# A nanobody against a HicA-family toxin

## The starting complex

The starting design is a nanobody that lies sideways against its target, a HicA-family addiction module toxin from Candidatus Taylorbacteria (possibly a single domain of it), using both its framework and its CDR loops. All structures here are predictions, and the binding outcomes are computed from them rather than measured. Residues are numbered sequentially along each chain, not by an antibody scheme.

Target sequence: MRIKLTNFTPDDVLAMFMRLGGFKISQGSKHIKVTHTTSGKATTIPRHSRVDPYILRSIINHFIVKELGYKIDDVYSSLKKQTKSLTR

Starting nanobody: QVQLQESGGGLVQAGGSLRLSCAVSGIGKMTNQQYWYRQAPGKQRELVAIIMKYMQHVYADSAKGRFTISRDNTKNTVYLQMDNLKPEDTAVYYCNADMPRVKYWGQGTQVTVSS

The predicted pose of the binder on its target:
Amino acid sequence: MRIKLTNFTPDDVLAMFMRLGGFKISQGSKHIKVTHTTSGKATTIPRHSRVDPYILRSIINHFIVKELGYKIDDVYSSLKKQTKSLTR
Amino acid sequence: QVQLQESGGGLVQAGGSLRLSCAVSGIGKMTNQQYWYRQAPGKQRELVAIIMKYMQHVYADSAKGRFTISRDNTKNTVYLQMDNLKPEDTAVYYCNADMPRVKYWGQGTQVTVSS
């Protein structure tokens, strides 16, 4: 399954973690911190309007799947955009 | 001037329920996501729930199955219905209108759950 990782917001990524389960999301000094509760391992999400696709791919493939052992299909099922066409 | 006013907190026995409100005023247009956070003494402020614009709302593990976030757009108010409360839910609860930038926070409302 291949999903384009462009145009996701930090909110979309935070919602992904909340849907997956096993994570605590907390307020860091400059970034939002996501901590895997059983292992204590953490990553950060930038506060900007969109998440860089290469950063998002690294979070998914390295942190969530490789390091923490989640299944890739569960991750993609949890990653959804908050998009609706705006008519002018 | 943007203002957020949380209310509805209080002292409740374990197993009880509370409904928190967050009234938002002073924003000419409300385009950002709405959130509930909580902060227990000595702990970092943690995300509890997110209002999703176009799909089902999402919850932290600690809140799933017990808490329900909702919004009344006619009153510009966000709610957090908290059921089956536990002592570990004791915290100051904050609403937020611009996560992750955290521009608009209220003073919070204290929720205390006795055993």

Binder framework residues Arg45 and Leu47 form backbone hydrogen bonds with Gln27 and Ile25 in a target strand. Binder Leu47, Ile50 and Val58 gather around Met18 on a target helix, while binder Gln33 and Tyr35 meet Asp11 further along it. The tip of CDR2 rests on the target's C-terminal segment, around Gln82. Each step below mutates the running best, initially this design.

## The CDR loops and the helical face

Step 1 is Arg101Asn, at a CDR3 residue with no steady target contact. Predicted binding suffers badly, and the variant has no reliable placement on the target. The contacts do not explain this loss.

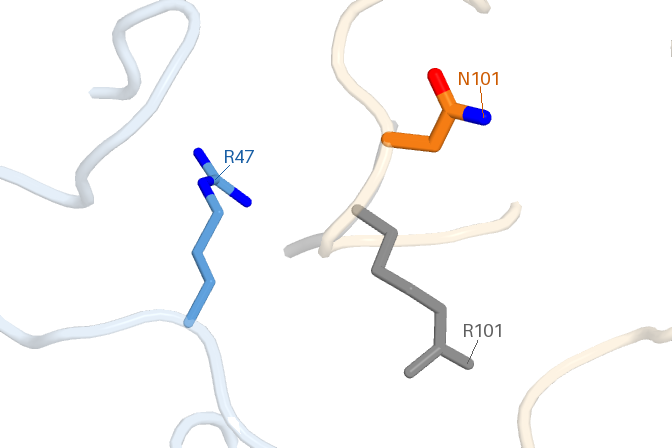
Binder mutation Arg101Asn is shown with target Arg47, the old side chain in gray, the new one in orange and the target in blue. Here and below, any dashes link polar atoms that lie close in one sampled model; the discussion ignores those that don't recur across predictions.

Step 2 is Tyr35Trp + Tyr59Asp. In CDR1, Tyr35 packs against target Asp11 and hydrogen-bonds to it; in CDR2, Tyr59 only grazes target Met18. The pair appears strongly unfavorable to predicted binding, and no convincing complex emerges. Tryptophan is bulkier and holds its hydrogen-bond donor in a different place, which may spoil the fit to Asp11, although Asp59 could also be responsible.

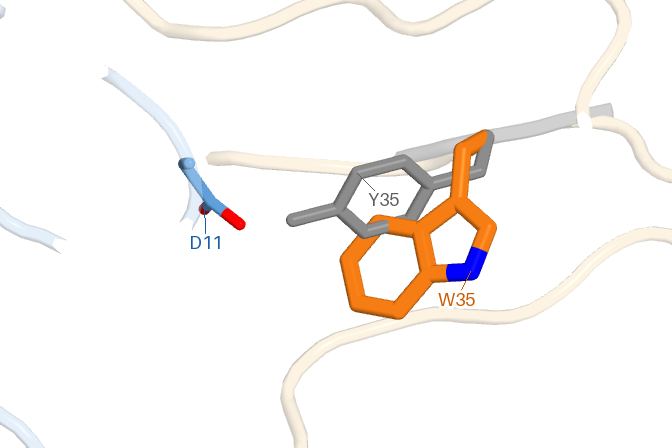
Tyr35Trp is shown with target Asp11, the variant overlaid on the earlier pose.

Step 3 is Tyr54Phe + Arg101Lys. Tyr54, in CDR2, lies against target Thr83 and Lys84, while Arg101 has no regular partner. Predicted binding is far worse than that of the running best, with no dependable pose. Both mutations are conservative and their effects cannot be separated, but this is the second poor result after replacing Arg101.

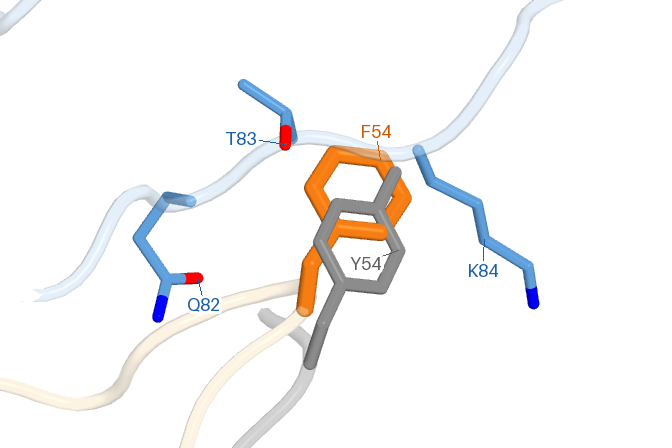
Tyr54Phe is overlaid on the earlier pose beside target Gln82, Thr83 and Lys84.

Step 4 is Tyr35Glu + Ile50Thr, replacing a partner of target Asp11 and a CDR2 residue that packs against target Met18. The computed verdict is strongly unfavorable, and the binder's position becomes uncertain. Either mutation could account for it: glutamate would bring like charges together, and threonine offers the methionine a smaller, more polar surface.

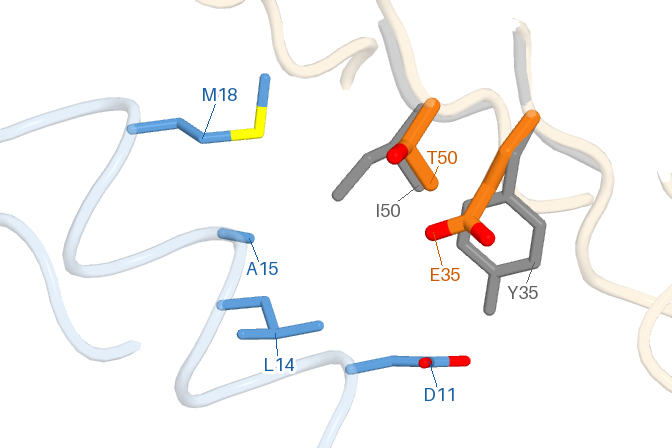
Tyr35Glu + Ile50Thr is overlaid on the earlier pose with target Asp11, Leu14, Ala15 and Met18.

## Single positions around Arg19, Met18 and Asp11

Step 5 is Gln56Arg, at a CDR2 residue that just brushes target Arg19. Relative to the running best, it is predicted to disfavor complex formation strongly, leaving no trustworthy pose. Repulsion is a plausible cause, since this side of the target carries Arg19 and several lysines.

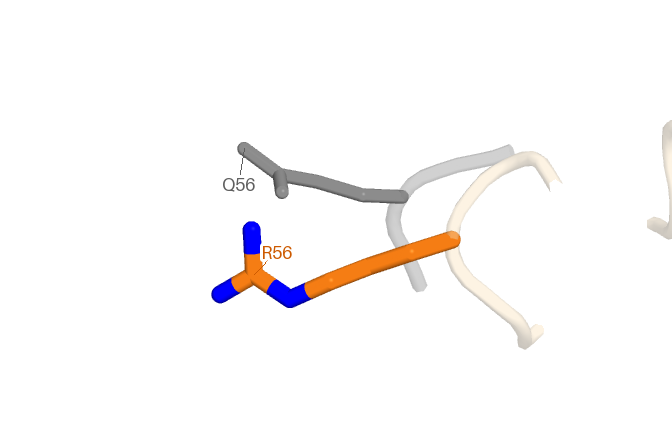
Gln56Arg is overlaid on the earlier pose, with no target residue close enough to be drawn.

Step 6 is Ile50Val, which removes one carbon from a side chain pressed against target Met18. Modelled binding suffers severely, and the complex is no longer well defined. Because this mutation is made alone and stays hydrophobic, it suggests that the full reach of isoleucine matters here.

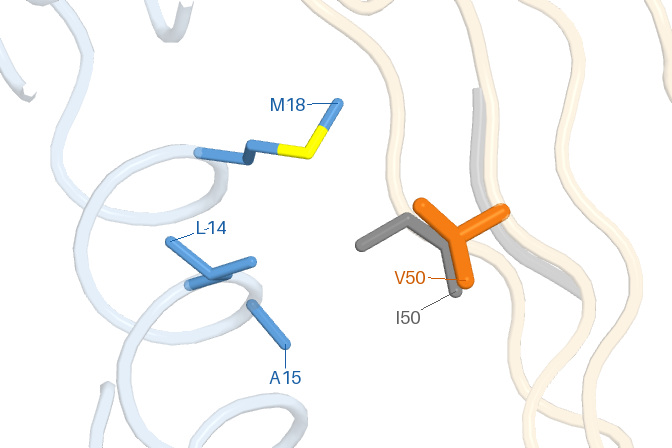
Ile50Val is overlaid on the earlier pose with target Leu14, Ala15 and Met18.

Step 7 is Tyr35Asp, again replacing the tyrosine that hydrogen-bonds to target Asp11. The mutation is predicted to be highly unfavorable to binding, and no reliable arrangement is found. Aspartate is short, normally cannot donate that hydrogen bond and shares Asp11's charge, all likely drawbacks.

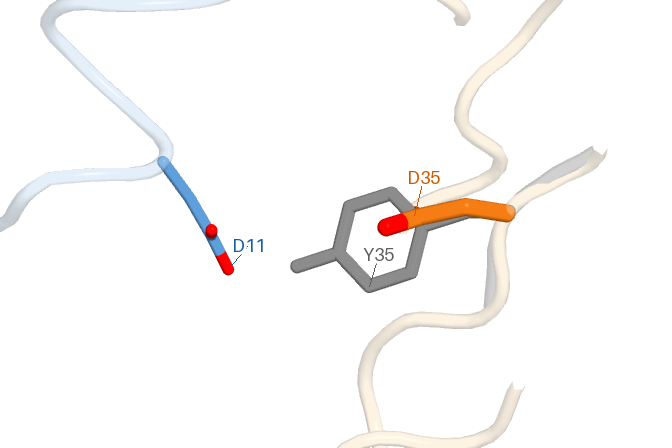
Tyr35Asp is overlaid on the earlier pose near target Asp11.

Step 8 is Tyr35Gly, which removes the side chain facing target Asp11 altogether. Expected binding falls far below that of the running best, again without a settled pose. Glycine adds neither charge nor bulk, so losing the tyrosine's contribution appears costly in itself.

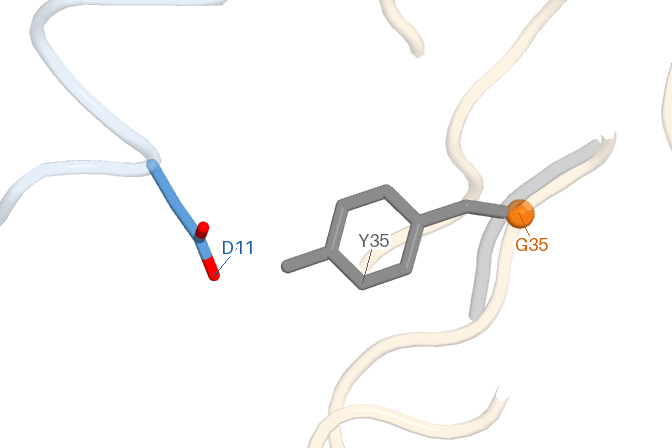
Tyr35Gly is overlaid on the earlier pose opposite target Asp11.

## CDR2 between the helix and the C-terminal segment

Step 9 is Tyr54Asn, replacing the ring that rests on target Thr83 and Lys84. The prediction is favorable, and this variant becomes the running best. Asn54 hydrogen-bonds to the backbone of target Gln82, and binder Gln56 gains a hydrogen bond to target Arg19. Meanwhile, binder Met52 and Met55 lose their packing on Gln82, and Met55 also leaves target Lys80. A compact polar side chain may suit this exposed backbone better than a ring does.

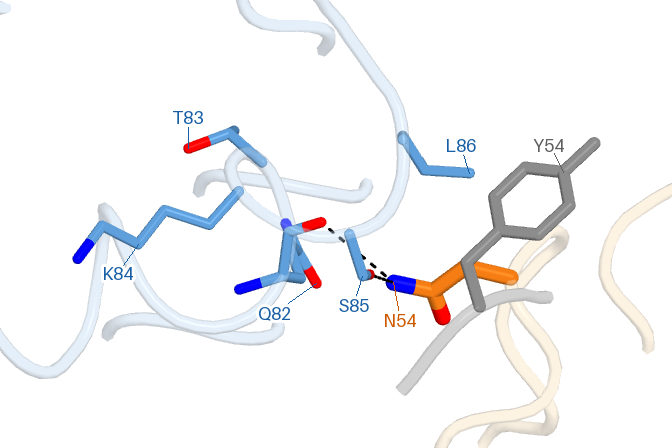
Tyr54Asn is shown with the target segment from Gln82 to Leu86.

Step 10 is Tyr35Arg + Met52Phe. In the running best, Tyr35 hydrogen-bonds to target Asp11, and Met52 of CDR2 packs against Asp11 and Ala15. The pair is predicted to favor complex formation, and both mutations are carried forward. Arg35 forms a salt bridge with Asp11. Phe52 keeps the methionine's contacts and also reaches target Gln82, although the bond from binder Gln56 to target Arg19 disappears.

Neither mutation can be credited alone. Still, the series at position 35 suggests a need for a long side chain that presents a hydrogen-bond donor to Asp11, as tyrosine and arginine both do.

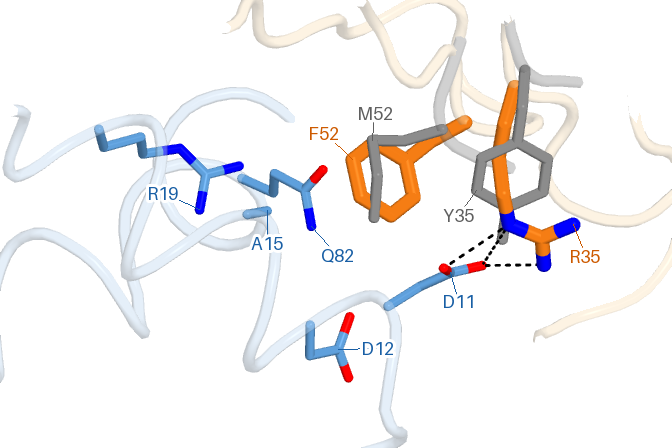
Tyr35Arg + Met52Phe is shown with target Asp11, Asp12, Ala15, Arg19 and Gln82.

Step 11 is Ile50Gly + Phe52Trp. Ile50 packs against target Met18, and Phe52 spans target Asp11, Ala15 and Gln82. Predicted binding suffers greatly. The binder adopts a different pose, in which Gly50 hardly reaches Met18, while Trp52 packs against target Leu14, Met18 and Ile25 and hydrogen-bonds to the backbone of Phe23. The larger ring may be covering surface that Ile50 has vacated, but its new contacts do not rescue the design.

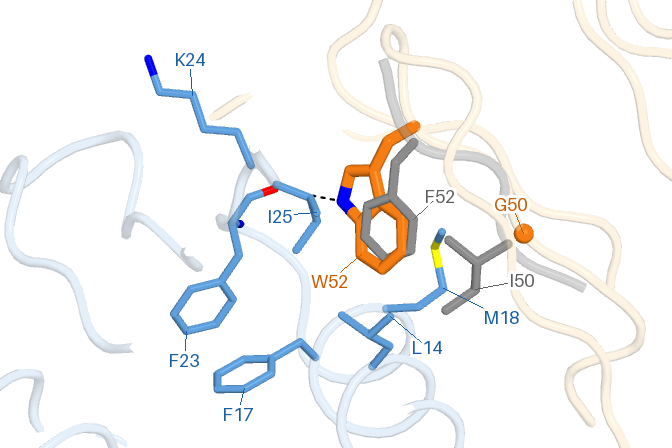
Ile50Gly + Phe52Trp is shown with target Leu14, Met18, Phe23 and Ile25, the old binder overlaid on the new pose.

Step 12 is Phe52Arg + Tyr59Phe, replacing the ring over target Asp11, Ala15 and Gln82 and the tyrosine that skims Met18. Placed in the running best, the pair is unfavorable to computed binding. Arg52 makes a salt bridge with target Asp12 and still touches Gln82, but no longer packs against Asp11 or Ala15. Binder Gln56 also loses its contact with Gln82. Phe59 remains peripheral, so the likelier explanation is that the salt bridge does not repay the lost packing.

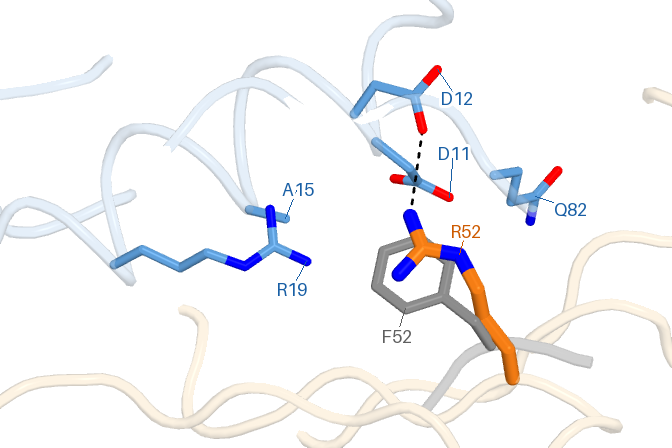
Phe52Arg is shown with target Asp11, Asp12, Ala15, Arg19 and Gln82.

Step 13 is Val58Ala, at a CDR2 residue touching target Ala15, Met18 and Arg19. Predicted binding is about equal to that of the running best, which keeps its valine. Ala58 retains Ala15 and Met18 and gives up only Arg19, a contact that apparently contributes little.

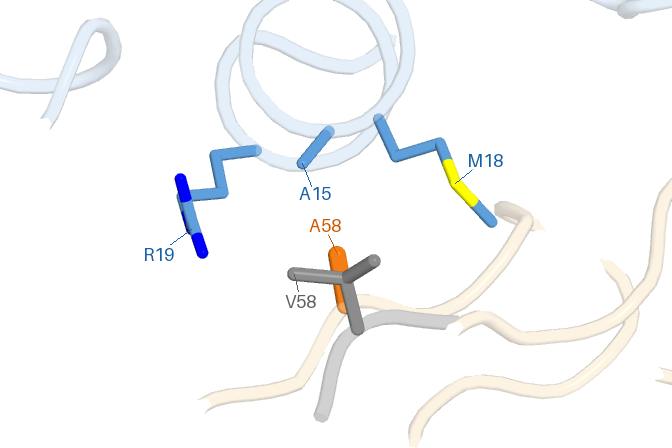
Val58Ala is shown with target Ala15, Met18 and Arg19.

## Positions 56, 57 and 33

Step 14 is Gln56Asp + His57Thr, both in CDR2. Gln56 packs against target Gln82, whereas His57 has no steady contact. The modelled effect is favorable, and the variant becomes the running best. Neither new residue touches the target consistently, so direct contacts do not explain the gain. Longer-range attraction between Asp56 and the target's basic residues would fit step 5, but Thr57 may contribute instead.

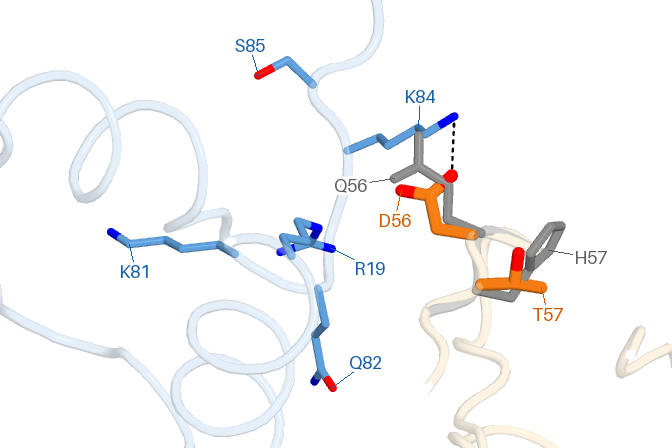
Gln56Asp + His57Thr is shown with target Arg19, Lys81, Gln82, Lys84 and Ser85.

Step 15 is Gln33Lys + Asp56Arg. Gln33, in CDR1, packs against target Asp11 and hydrogen-bonds to it, while Asp56 has no fixed partner. Relative to the running best, the pair is expected to disfavor complex formation. Lys33 forms a salt bridge with Asp11 and Arg56 packs against target Leu86, but binder Asp98 now lies close to the like-charged Asp11. Arginine at 56 is suspect, given step 5, though Lys33 cannot be cleared.

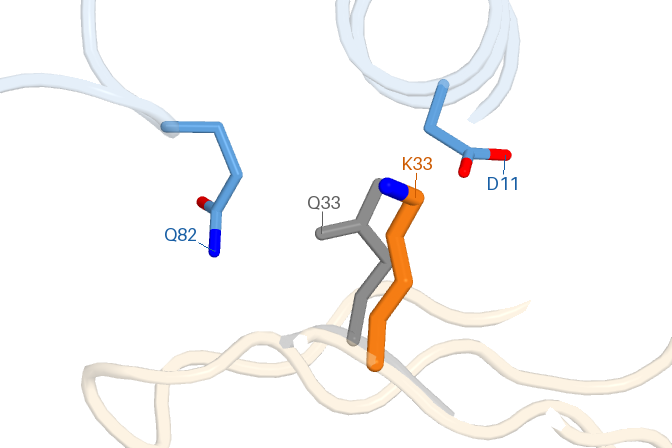
Gln33Lys is shown with target Asp11 and Gln82.

Step 16 is Gln33Thr, shortening the glutamine that hydrogen-bonds to target Asp11. Predicted binding is essentially unaffected, and the running best stands. Thr33 keeps the packing but loses the hydrogen bond, which is perhaps dispensable when Arg35 engages Asp11. Binder Asp98 again approaches Asp11, so that proximity alone probably does not explain step 15.

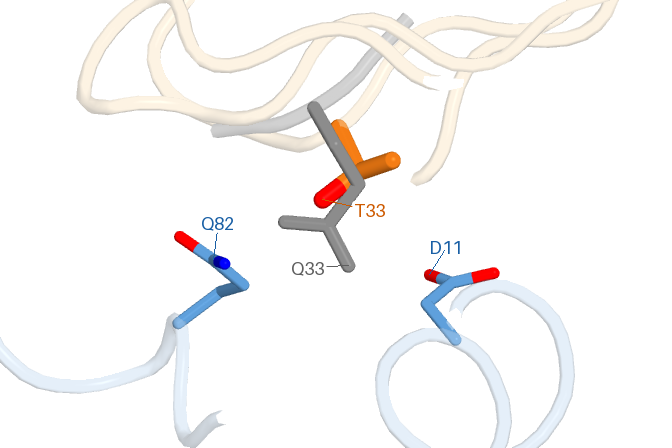
Gln33Thr is shown with target Asp11 and Gln82.

## What the target wants from a binder

The best design overall comes from step 14 and carries Tyr35Arg + Met52Phe + Tyr54Asn + Gln56Asp + His57Thr. Its interface is modelled with confidence, and its predicted binding is far better than that of the starting design.

Final nanobody: QVQLQESGGGLVQAGGSLRLSCAVSGIGKMTNQQRWYRQAPGKQRELVAIIFKNMDTVYADSAKGRFTISRDNTKNTVYLQMDNLKPEDTAVYYCNADMPRVKYWGQGTQVTVSS

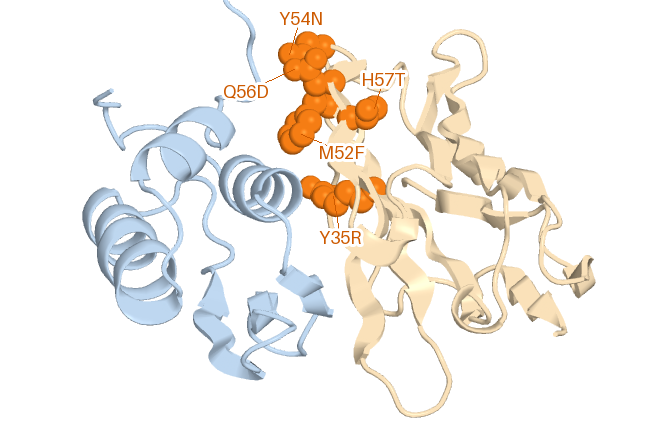
The final complex shows the target in pale blue and the binder in pale orange, with side chains that differ from the start as orange spheres.

The predictions favor a binder that gives target Asp11 a long hydrogen-bond donor at position 35, with arginine in the best design, and covers target Met18 with isoleucine at 50. They favor hydrophobic packing over target Ala15 from position 52, here by phenylalanine, and asparagine at 54 beside the C-terminal segment. Aspartate at 56 with threonine at 57 is favored as a pair, while positions 33 and 58 tolerate the smaller threonine and alanine.

The framework supplies the rest of the interface. Binder Arg45 and Leu47 pair with the target strand, and Asp61 and Lys64 hydrogen-bond to the target backbone at Gly22 and Met18. These contacts persist in the final model, although no mutation tests them.

The predictions argue against acidic residues or glycine at 35, smaller side chains at 50, and arginine at 56. They also counsel caution with tryptophan at 35 or 52 and arginine at 52, each tried only in combination, and with replacing Arg101 despite its lack of steady contacts. A new salt bridge is no guarantee of better predicted binding, particularly when it comes at the expense of packing on the helix.